Engineer: The target is a ubiquitin-like domain-containing protein from an unclassified Paenibacillus, possibly just one domain of it: MQSAIITFIINSGQTETVQDLEISLGITLKQLLVLLQTAYLLPEQHQFKCEFSATGEEWNSLEDGEMLSNVIFGDGSLIRIILI

The starting nanobody, numbered sequentially along its chain, is: QVQLVESGGGSVQAGGSLRLSCAASGYTFNIFLYAWFRQAPGKGDERVAVIFRSTGETNYADSVKGRFTISQDNAKNTVYLQMNSLKPEDTALYYCASLSLSSSGNLGANWGQGTQVTVSS

Analyst: All structures and binding effects here are computed predictions, with no laboratory measurement behind them.

Engineer: One mutant changes the binder's alanine 35 to methionine, phenylalanine 52 to valine, glycine 108 to histidine and alanine 109 to lysine. How does it fare?

Analyst: It badly underperforms the start in silico, and no reliable complex emerges. Originally, Phe52 in CDR2 rests on target Tyr40, and the backbone of Ala109 in CDR3 hydrogen-bonds to target Glu22 and Ser24. Ala35 and Gly108 only graze the target. Enlarging three small residues may crowd the interface, but no single change can be blamed.

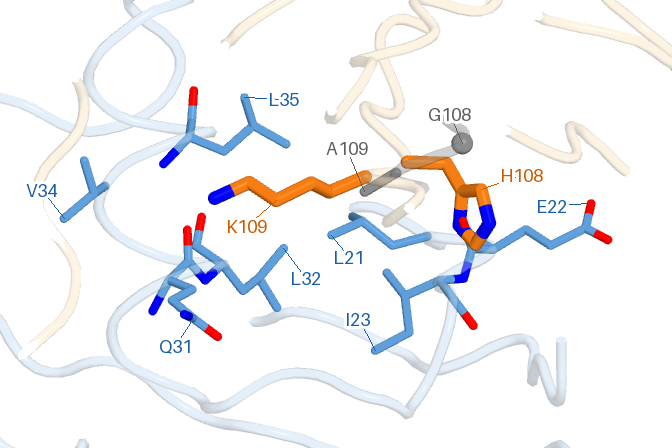
Alanine 109 to lysine and glycine 108 to histidine, overlaid on the earlier pose near target Leu21, Glu22 and Leu35, with old side chains gray, new ones orange and target residues blue. Dashes in these pictures mark polar contacts in a single prediction; a bond that most other predictions lack is treated as absent in the text.

Engineer: What about alanine 35 to lysine alone?

Analyst: Predicted affinity falls steeply, again without a dependable pose. The binder's Ala35, in CDR1, just brushes Leu35 on the target's helix. A long, charged side chain probably finds neither room nor a partner against that hydrophobic surface.

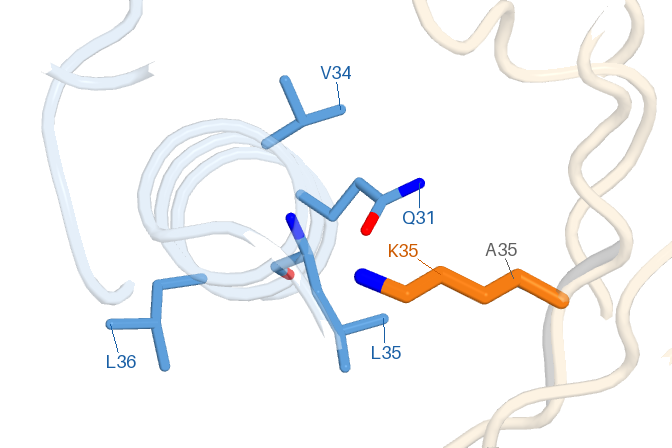
Alanine 35 to lysine, overlaid on the earlier pose beside target Gln31, Val34 and Leu35.

Engineer: And asparagine 110 to tyrosine, in CDR3?

Analyst: That outperforms the start in silico and becomes the working design. Asn110 hydrogen-bonds to target Ser24, whereas Tyr110 bonds to target Glu22 and also lies against it. The likely benefit is that tyrosine offers both a broad ring for packing and a hydroxyl suited to an acidic partner.

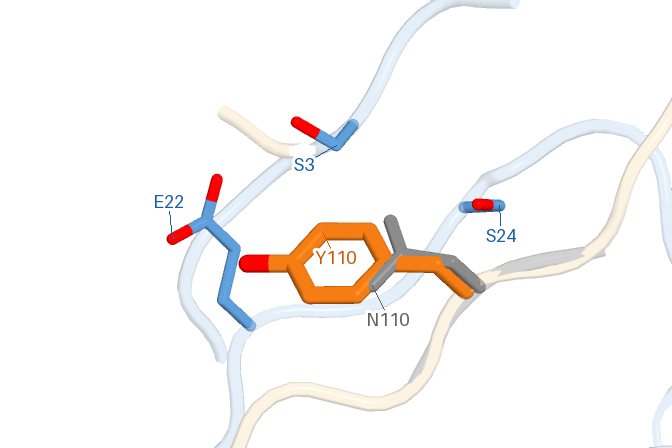
Asparagine 110 to tyrosine, with target Ser3, Glu22 and Ser24.

Engineer: With Tyr110 in place, what does alanine 97 to tyrosine do?

Analyst: Predicted affinity drops sharply. Ala97, at the base of CDR3, sits against target Leu35, and the tyrosine mutant cannot be placed with any confidence. Presumably a methyl group fits there, while a ring pushes the helix away.

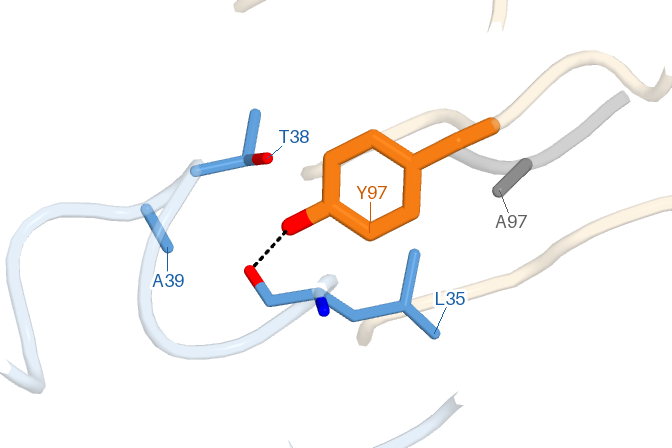
Alanine 97 to tyrosine, with target Leu35, Thr38 and Ala39.

Engineer: Take valine 50 to tryptophan, phenylalanine 52 to leucine, leucine 99 to serine and glycine 108 to threonine together.

Analyst: The mutant underperforms heavily in silico, and its pose is uncertain. In the working design, Val50 contacts target Thr38, Phe52 meets target Tyr40, Leu99 touches target Leu35, and Gly108 skims the target's strand. Added bulk at 50 and 108 or lost hydrophobic surface at 52 and 99 could each be responsible.

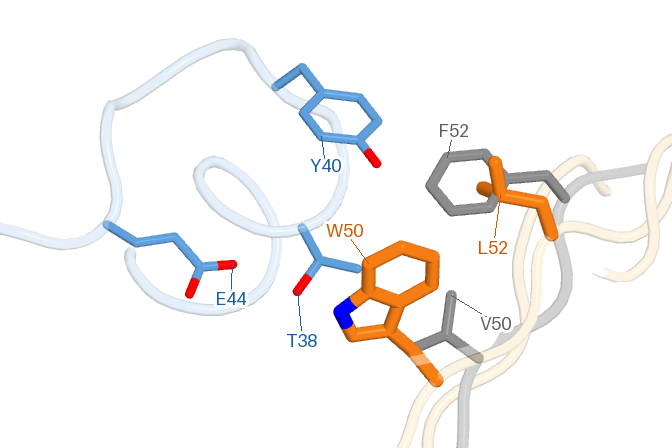
Valine 50 to tryptophan and phenylalanine 52 to leucine, with target Thr38, Tyr40 and Glu44.

Engineer: Within CDR3, how about alanine 97 to leucine, leucine 99 to methionine, leucine 107 to arginine and glycine 108 to serine?

Analyst: Predicted affinity falls a long way, and no trustworthy complex forms. Ala97 and Leu99 normally lean on target Leu35. Leu107 lies against target Gln19 and Leu21 and makes a backbone bond with target Glu22, beside Gly108. Arginine may suit that largely hydrophobic spot poorly, and leucine may crowd position 97, though the effects cannot be separated.

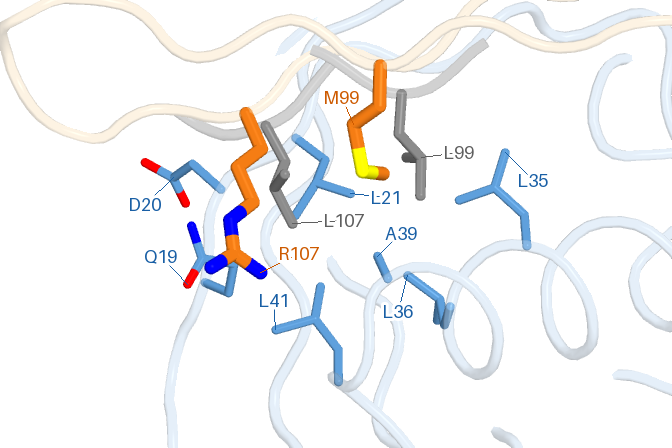
Leucine 107 to arginine and leucine 99 to methionine, with target Gln19, Leu21, Leu35 and Leu41.

Engineer: What happens with tyrosine 110 to lysine?

Analyst: It underperforms the working design in silico. Lys110 keeps contact with target Glu22, forms a salt bridge with it and hydrogen-bonds to target Ser3, while binder Phe32 settles against target Ala39. Those contacts look attractive and do not explain the drop. Perhaps the cost of ordering and desolvating a flexible lysine outweighs the charge pairing.

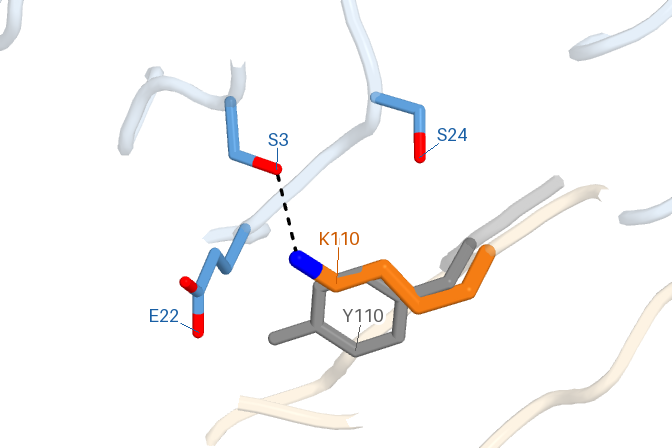
Tyrosine 110 to lysine, with target Ser3, Glu22 and Ser24.

Engineer: And phenylalanine 29 to arginine, in CDR1?

Analyst: Predicted affinity is essentially unchanged. Neither side chain makes lasting contact with the target, which probably explains why so different a residue is tolerated. The working design keeps Phe29.

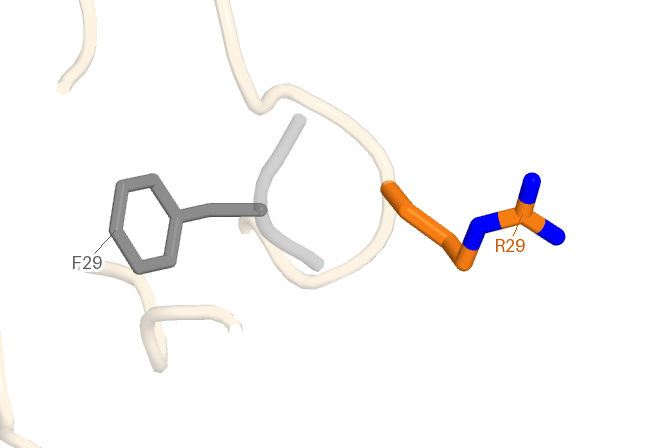
Phenylalanine 29 to arginine, with the old binder overlaid on the new pose and no target residue near enough to draw.

Engineer: Also in CDR1, what comes of leucine 33 to tyrosine?

Analyst: Predicted affinity falls. Leu33 nestles against target Thr38 and Ala39. Tyr33 keeps those contacts and reaches target Leu35, hydrogen-bonding to its backbone, but binder Trp111 loses contact with target Leu32. The larger ring may shift how the helix sits, so a local gain could carry a cost elsewhere.

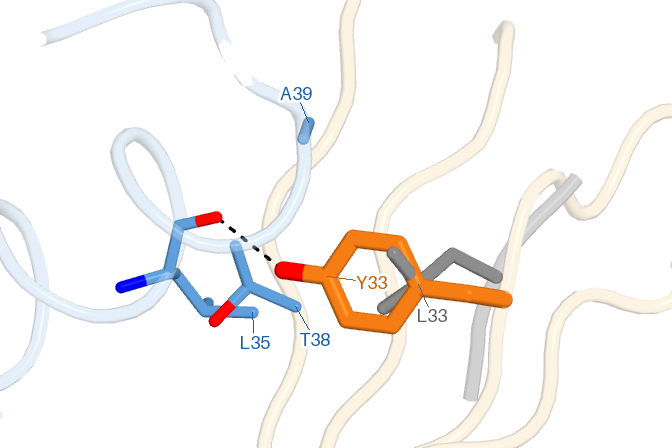
Leucine 33 to tyrosine, with target Leu35, Thr38 and Ala39.

Engineer: Next door, what about phenylalanine 32 to glutamate?

Analyst: This mutant outperforms in silico, so Glu32 joins Tyr110 in the working design. Phe32 only grazes target Ala39, and Glu32 has no persistent target contact. The interface offers no explanation for the gain.

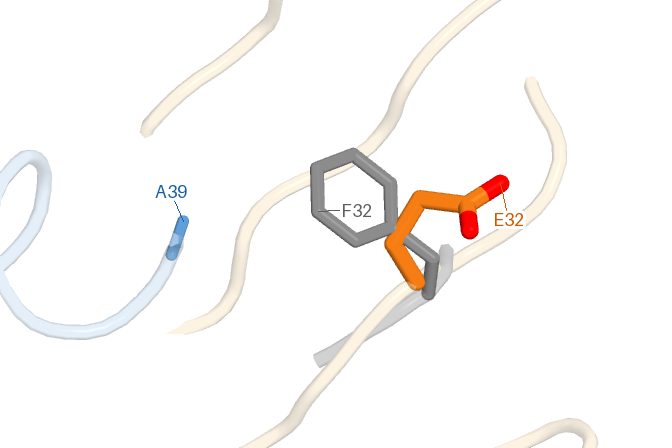
Phenylalanine 32 to glutamate, with target Ala39.

Engineer: On that background, suppose we revert tyrosine 110 to asparagine.

Analyst: A large fall in predicted affinity follows. The packing and hydrogen bond with target Glu22 disappear, and Asn110 merely brushes target Ser24. Binder Trp111 also loses its backbone bond to that serine. This suggests tyrosine helps hold the neighbouring chain against the target's strand.

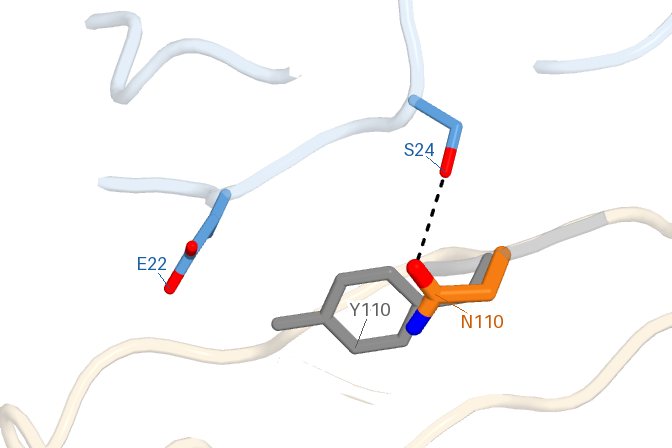
Tyrosine 110 to asparagine, with target Glu22 and Ser24.

Engineer: How does glycine 108 to glutamate compare?

Analyst: It underperforms by a wide margin in silico. Gly108 makes only glancing contact with target Leu21 and Glu22, while Glu108 presses against Glu22, bringing negative charges together. Binder Tyr95 gains packing on target Gln31, but Trp111 loses its backbone bond to target Ser24. Repulsion is a likely cause, and losing glycine's flexibility may contribute.

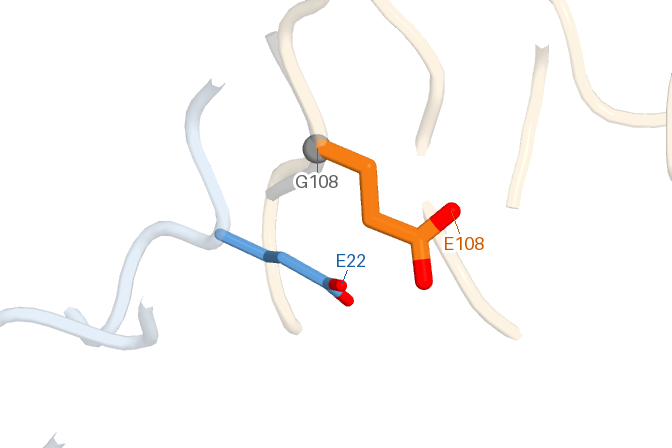
Glycine 108 to glutamate, with target Glu22.

Engineer: Consider leucine 33 to isoleucine, phenylalanine 52 to alanine, glycine 105 to lysine and tyrosine 110 to threonine.

Analyst: Predicted affinity plunges, and the mutant has no convincing placement. The changes touch widely separated contacts: Leu33 with target Thr38 and Ala39, Phe52 with target Tyr40, the Gly105 backbone with target Gln19, and Tyr110 with target Glu22. Removing both aromatic rings plausibly hurts, but each change's share is unknown.

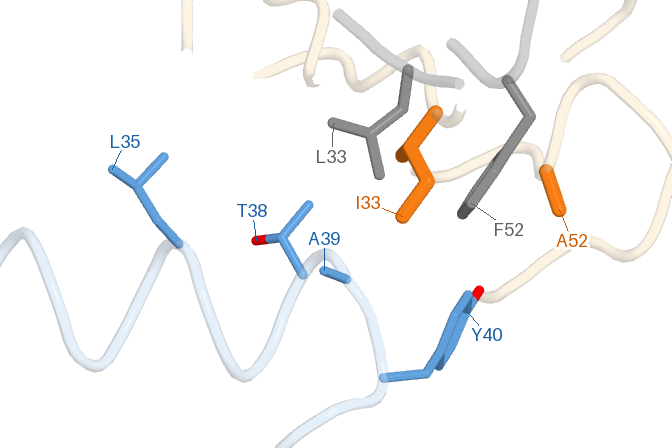
Leucine 33 to isoleucine and phenylalanine 52 to alanine, with target Thr38, Ala39 and Tyr40.

Engineer: What of glycine 105 to valine, asparagine 106 to serine, glycine 108 to alanine and tyrosine 110 to phenylalanine?

Analyst: Together they underperform in silico. Val105 trades a backbone bond to target Gln19 for packing on target Ile5 and Asp20. Ser106 gains a backbone bond with Asp20, and Ala108 stays in light contact, like the glycine. Phe110 still lies on target Glu22 but lacks the hydroxyl to bond with it. Elsewhere, binder Leu33 loses target Thr38, and Trp111 loses its bond to target Ser24. The missing hydroxyl may matter, though this mutant does not isolate it.

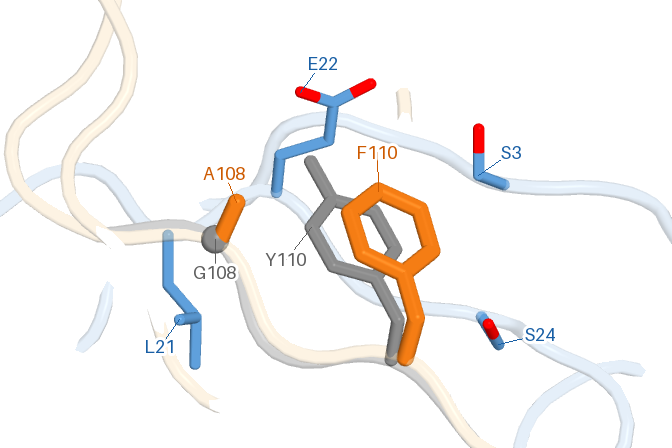
Tyrosine 110 to phenylalanine and glycine 108 to alanine, with target Leu21, Glu22 and Ser24.

Engineer: And phenylalanine 52 to serine by itself?

Analyst: Predicted affinity goes down. Phe52 rests against target Tyr40, whereas the short, polar serine makes no sustained contact. The aromatic packing therefore appears useful, and its loss may have contributed in the earlier combinations that changed this position.

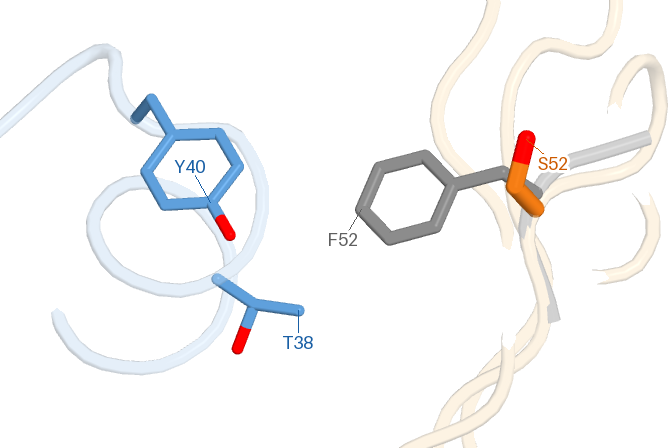
Phenylalanine 52 to serine, with target Thr38 and Tyr40.

Engineer: What does leucine 33 to phenylalanine give?

Analyst: It also underperforms the working design in silico. Like tyrosine, Phe33 adds target Leu35 to the contacts with Thr38 and Ala39, and again something slips elsewhere: binder Leu107 loses target Gln19. Since both rings fare worse, their bulk or shape seems a likelier problem than tyrosine's hydroxyl.

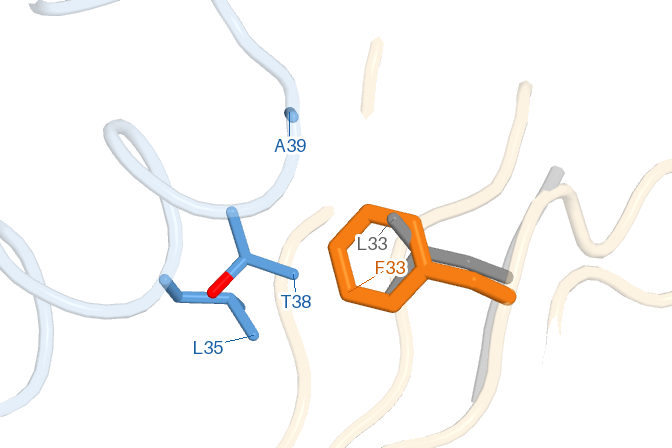
Leucine 33 to phenylalanine, with target Leu35, Thr38 and Ala39.

Engineer: How about glutamate 32 to leucine, leucine 99 to valine, asparagine 106 to isoleucine and leucine 107 to isoleucine?

Analyst: Predicted affinity rises substantially, and all four changes enter the working design. Leu99 has been only skimming target Ala39 and Leu41, while Val99 packs against target Leu35 and Ala39. Ile106 replaces asparagine's faint contacts with packing on target Asp20 and Leu21. Ile107 retains the contacts with target Gln19 and Leu21 and the backbone bonds with Asp20 and Glu22, and adds target Leu41. Binder Trp111 gains packing on target Ser24, while binder Leu32 stays clear of the target.

Valine and isoleucine branch close to the backbone and favor extended conformations, so they may steady CDR3 along the target's strand while improving hydrophobic fit. The credit belongs to the set as a whole.

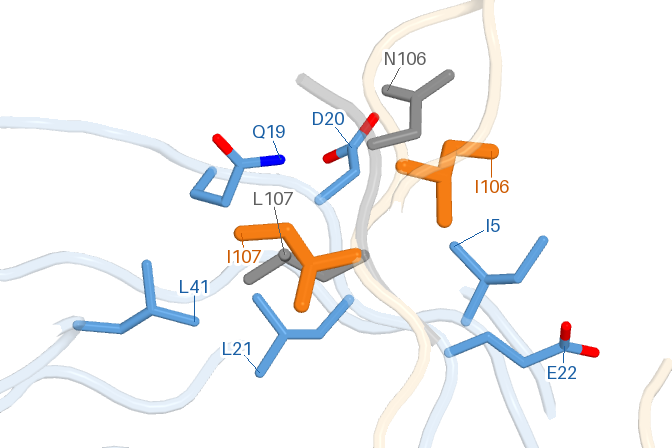
Leucine 107 to isoleucine and asparagine 106 to isoleucine, with target Gln19, Asp20, Leu21 and Leu41.

Engineer: From there, what does alanine 109 to histidine do?

Analyst: The mutant underperforms severely in silico and yields no reliable pose. Ala109 pairs its backbone with target Glu22 and Ser24. Histidine has the same backbone groups, so the inference is that its ring cannot fit where the chains meet. The earlier combination containing lysine here is consistent with that. Alanine stays.

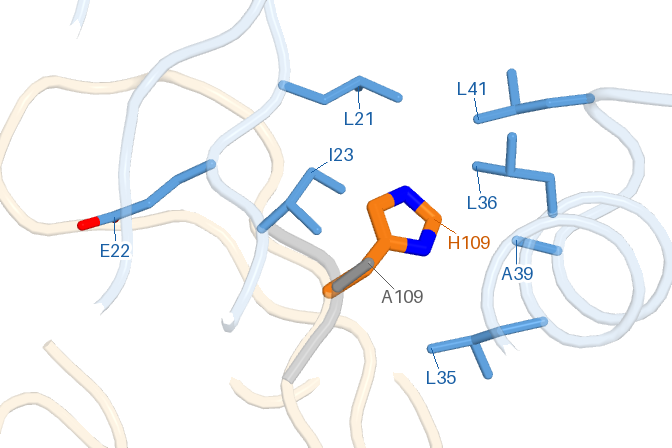
Alanine 109 to histidine, with target Leu21, Glu22, Ile23 and Leu35.

Engineer: Which design is best overall?

Analyst: The one carrying Leu32, Val99, Ile106, Ile107 and Tyr110. It far outperforms the start in silico, and its interface is predicted with confidence. Its sequence is: QVQLVESGGGSVQAGGSLRLSCAASGYTFNILLYAWFRQAPGKGDERVAVIFRSTGETNYADSVKGRFTISQDNAKNTVYLQMNSLKPEDTALYYCASVSLSSSGIIGAYWGQGTQVTVSS

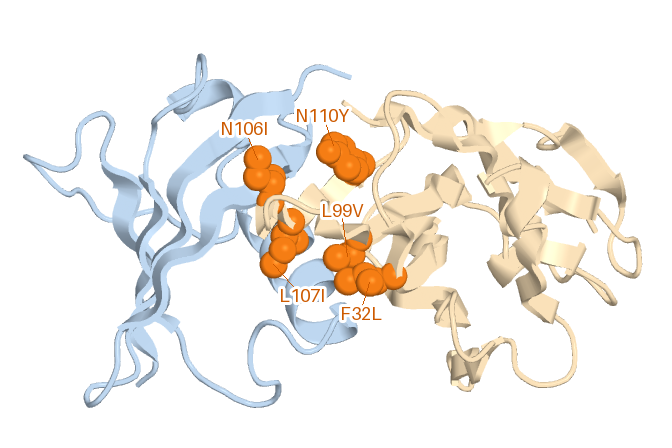
The final complex, with the target pale blue, the binder pale orange and side chains that differ from the start as orange spheres.

Engineer: So what does this target want from a binder?

Analyst: The predictions favor a CDR3 that pairs backbone to backbone with the target's strand at Asp20, Glu22 and Ser24, through binder positions 107 and 109. Along it, they favor branched hydrophobic residues at 106 and 107 near target Leu21, glycine at 108, alanine at 109, and tyrosine at 110 to pack and bond with target Glu22.

Against the target's helix, they favor compact nonpolar side chains: the binder's Ala35, Ala97 and Val99 near target Leu35, and its Leu33 and Val50 at target Thr38. Support for Val99, Ile106 and Ile107 comes only as a group. Binder Phe52 supplies a ring for target Tyr40.

The binder's framework contributes too. Trp111 spans the target's strand and helix, Phe37 meets target Val34, Asp45 and Tyr95 hydrogen-bond to target Gln31, and Arg47 engages target Thr38 and Glu44, although none of these is varied here.

The predictions disfavor rings at binder positions 33, 97 and 109, lysine at 35, negative charge at 108, and removing the rings at 52 and 110. Extra contacts alone do not ensure higher predicted affinity, especially when they come with losses elsewhere in the interface.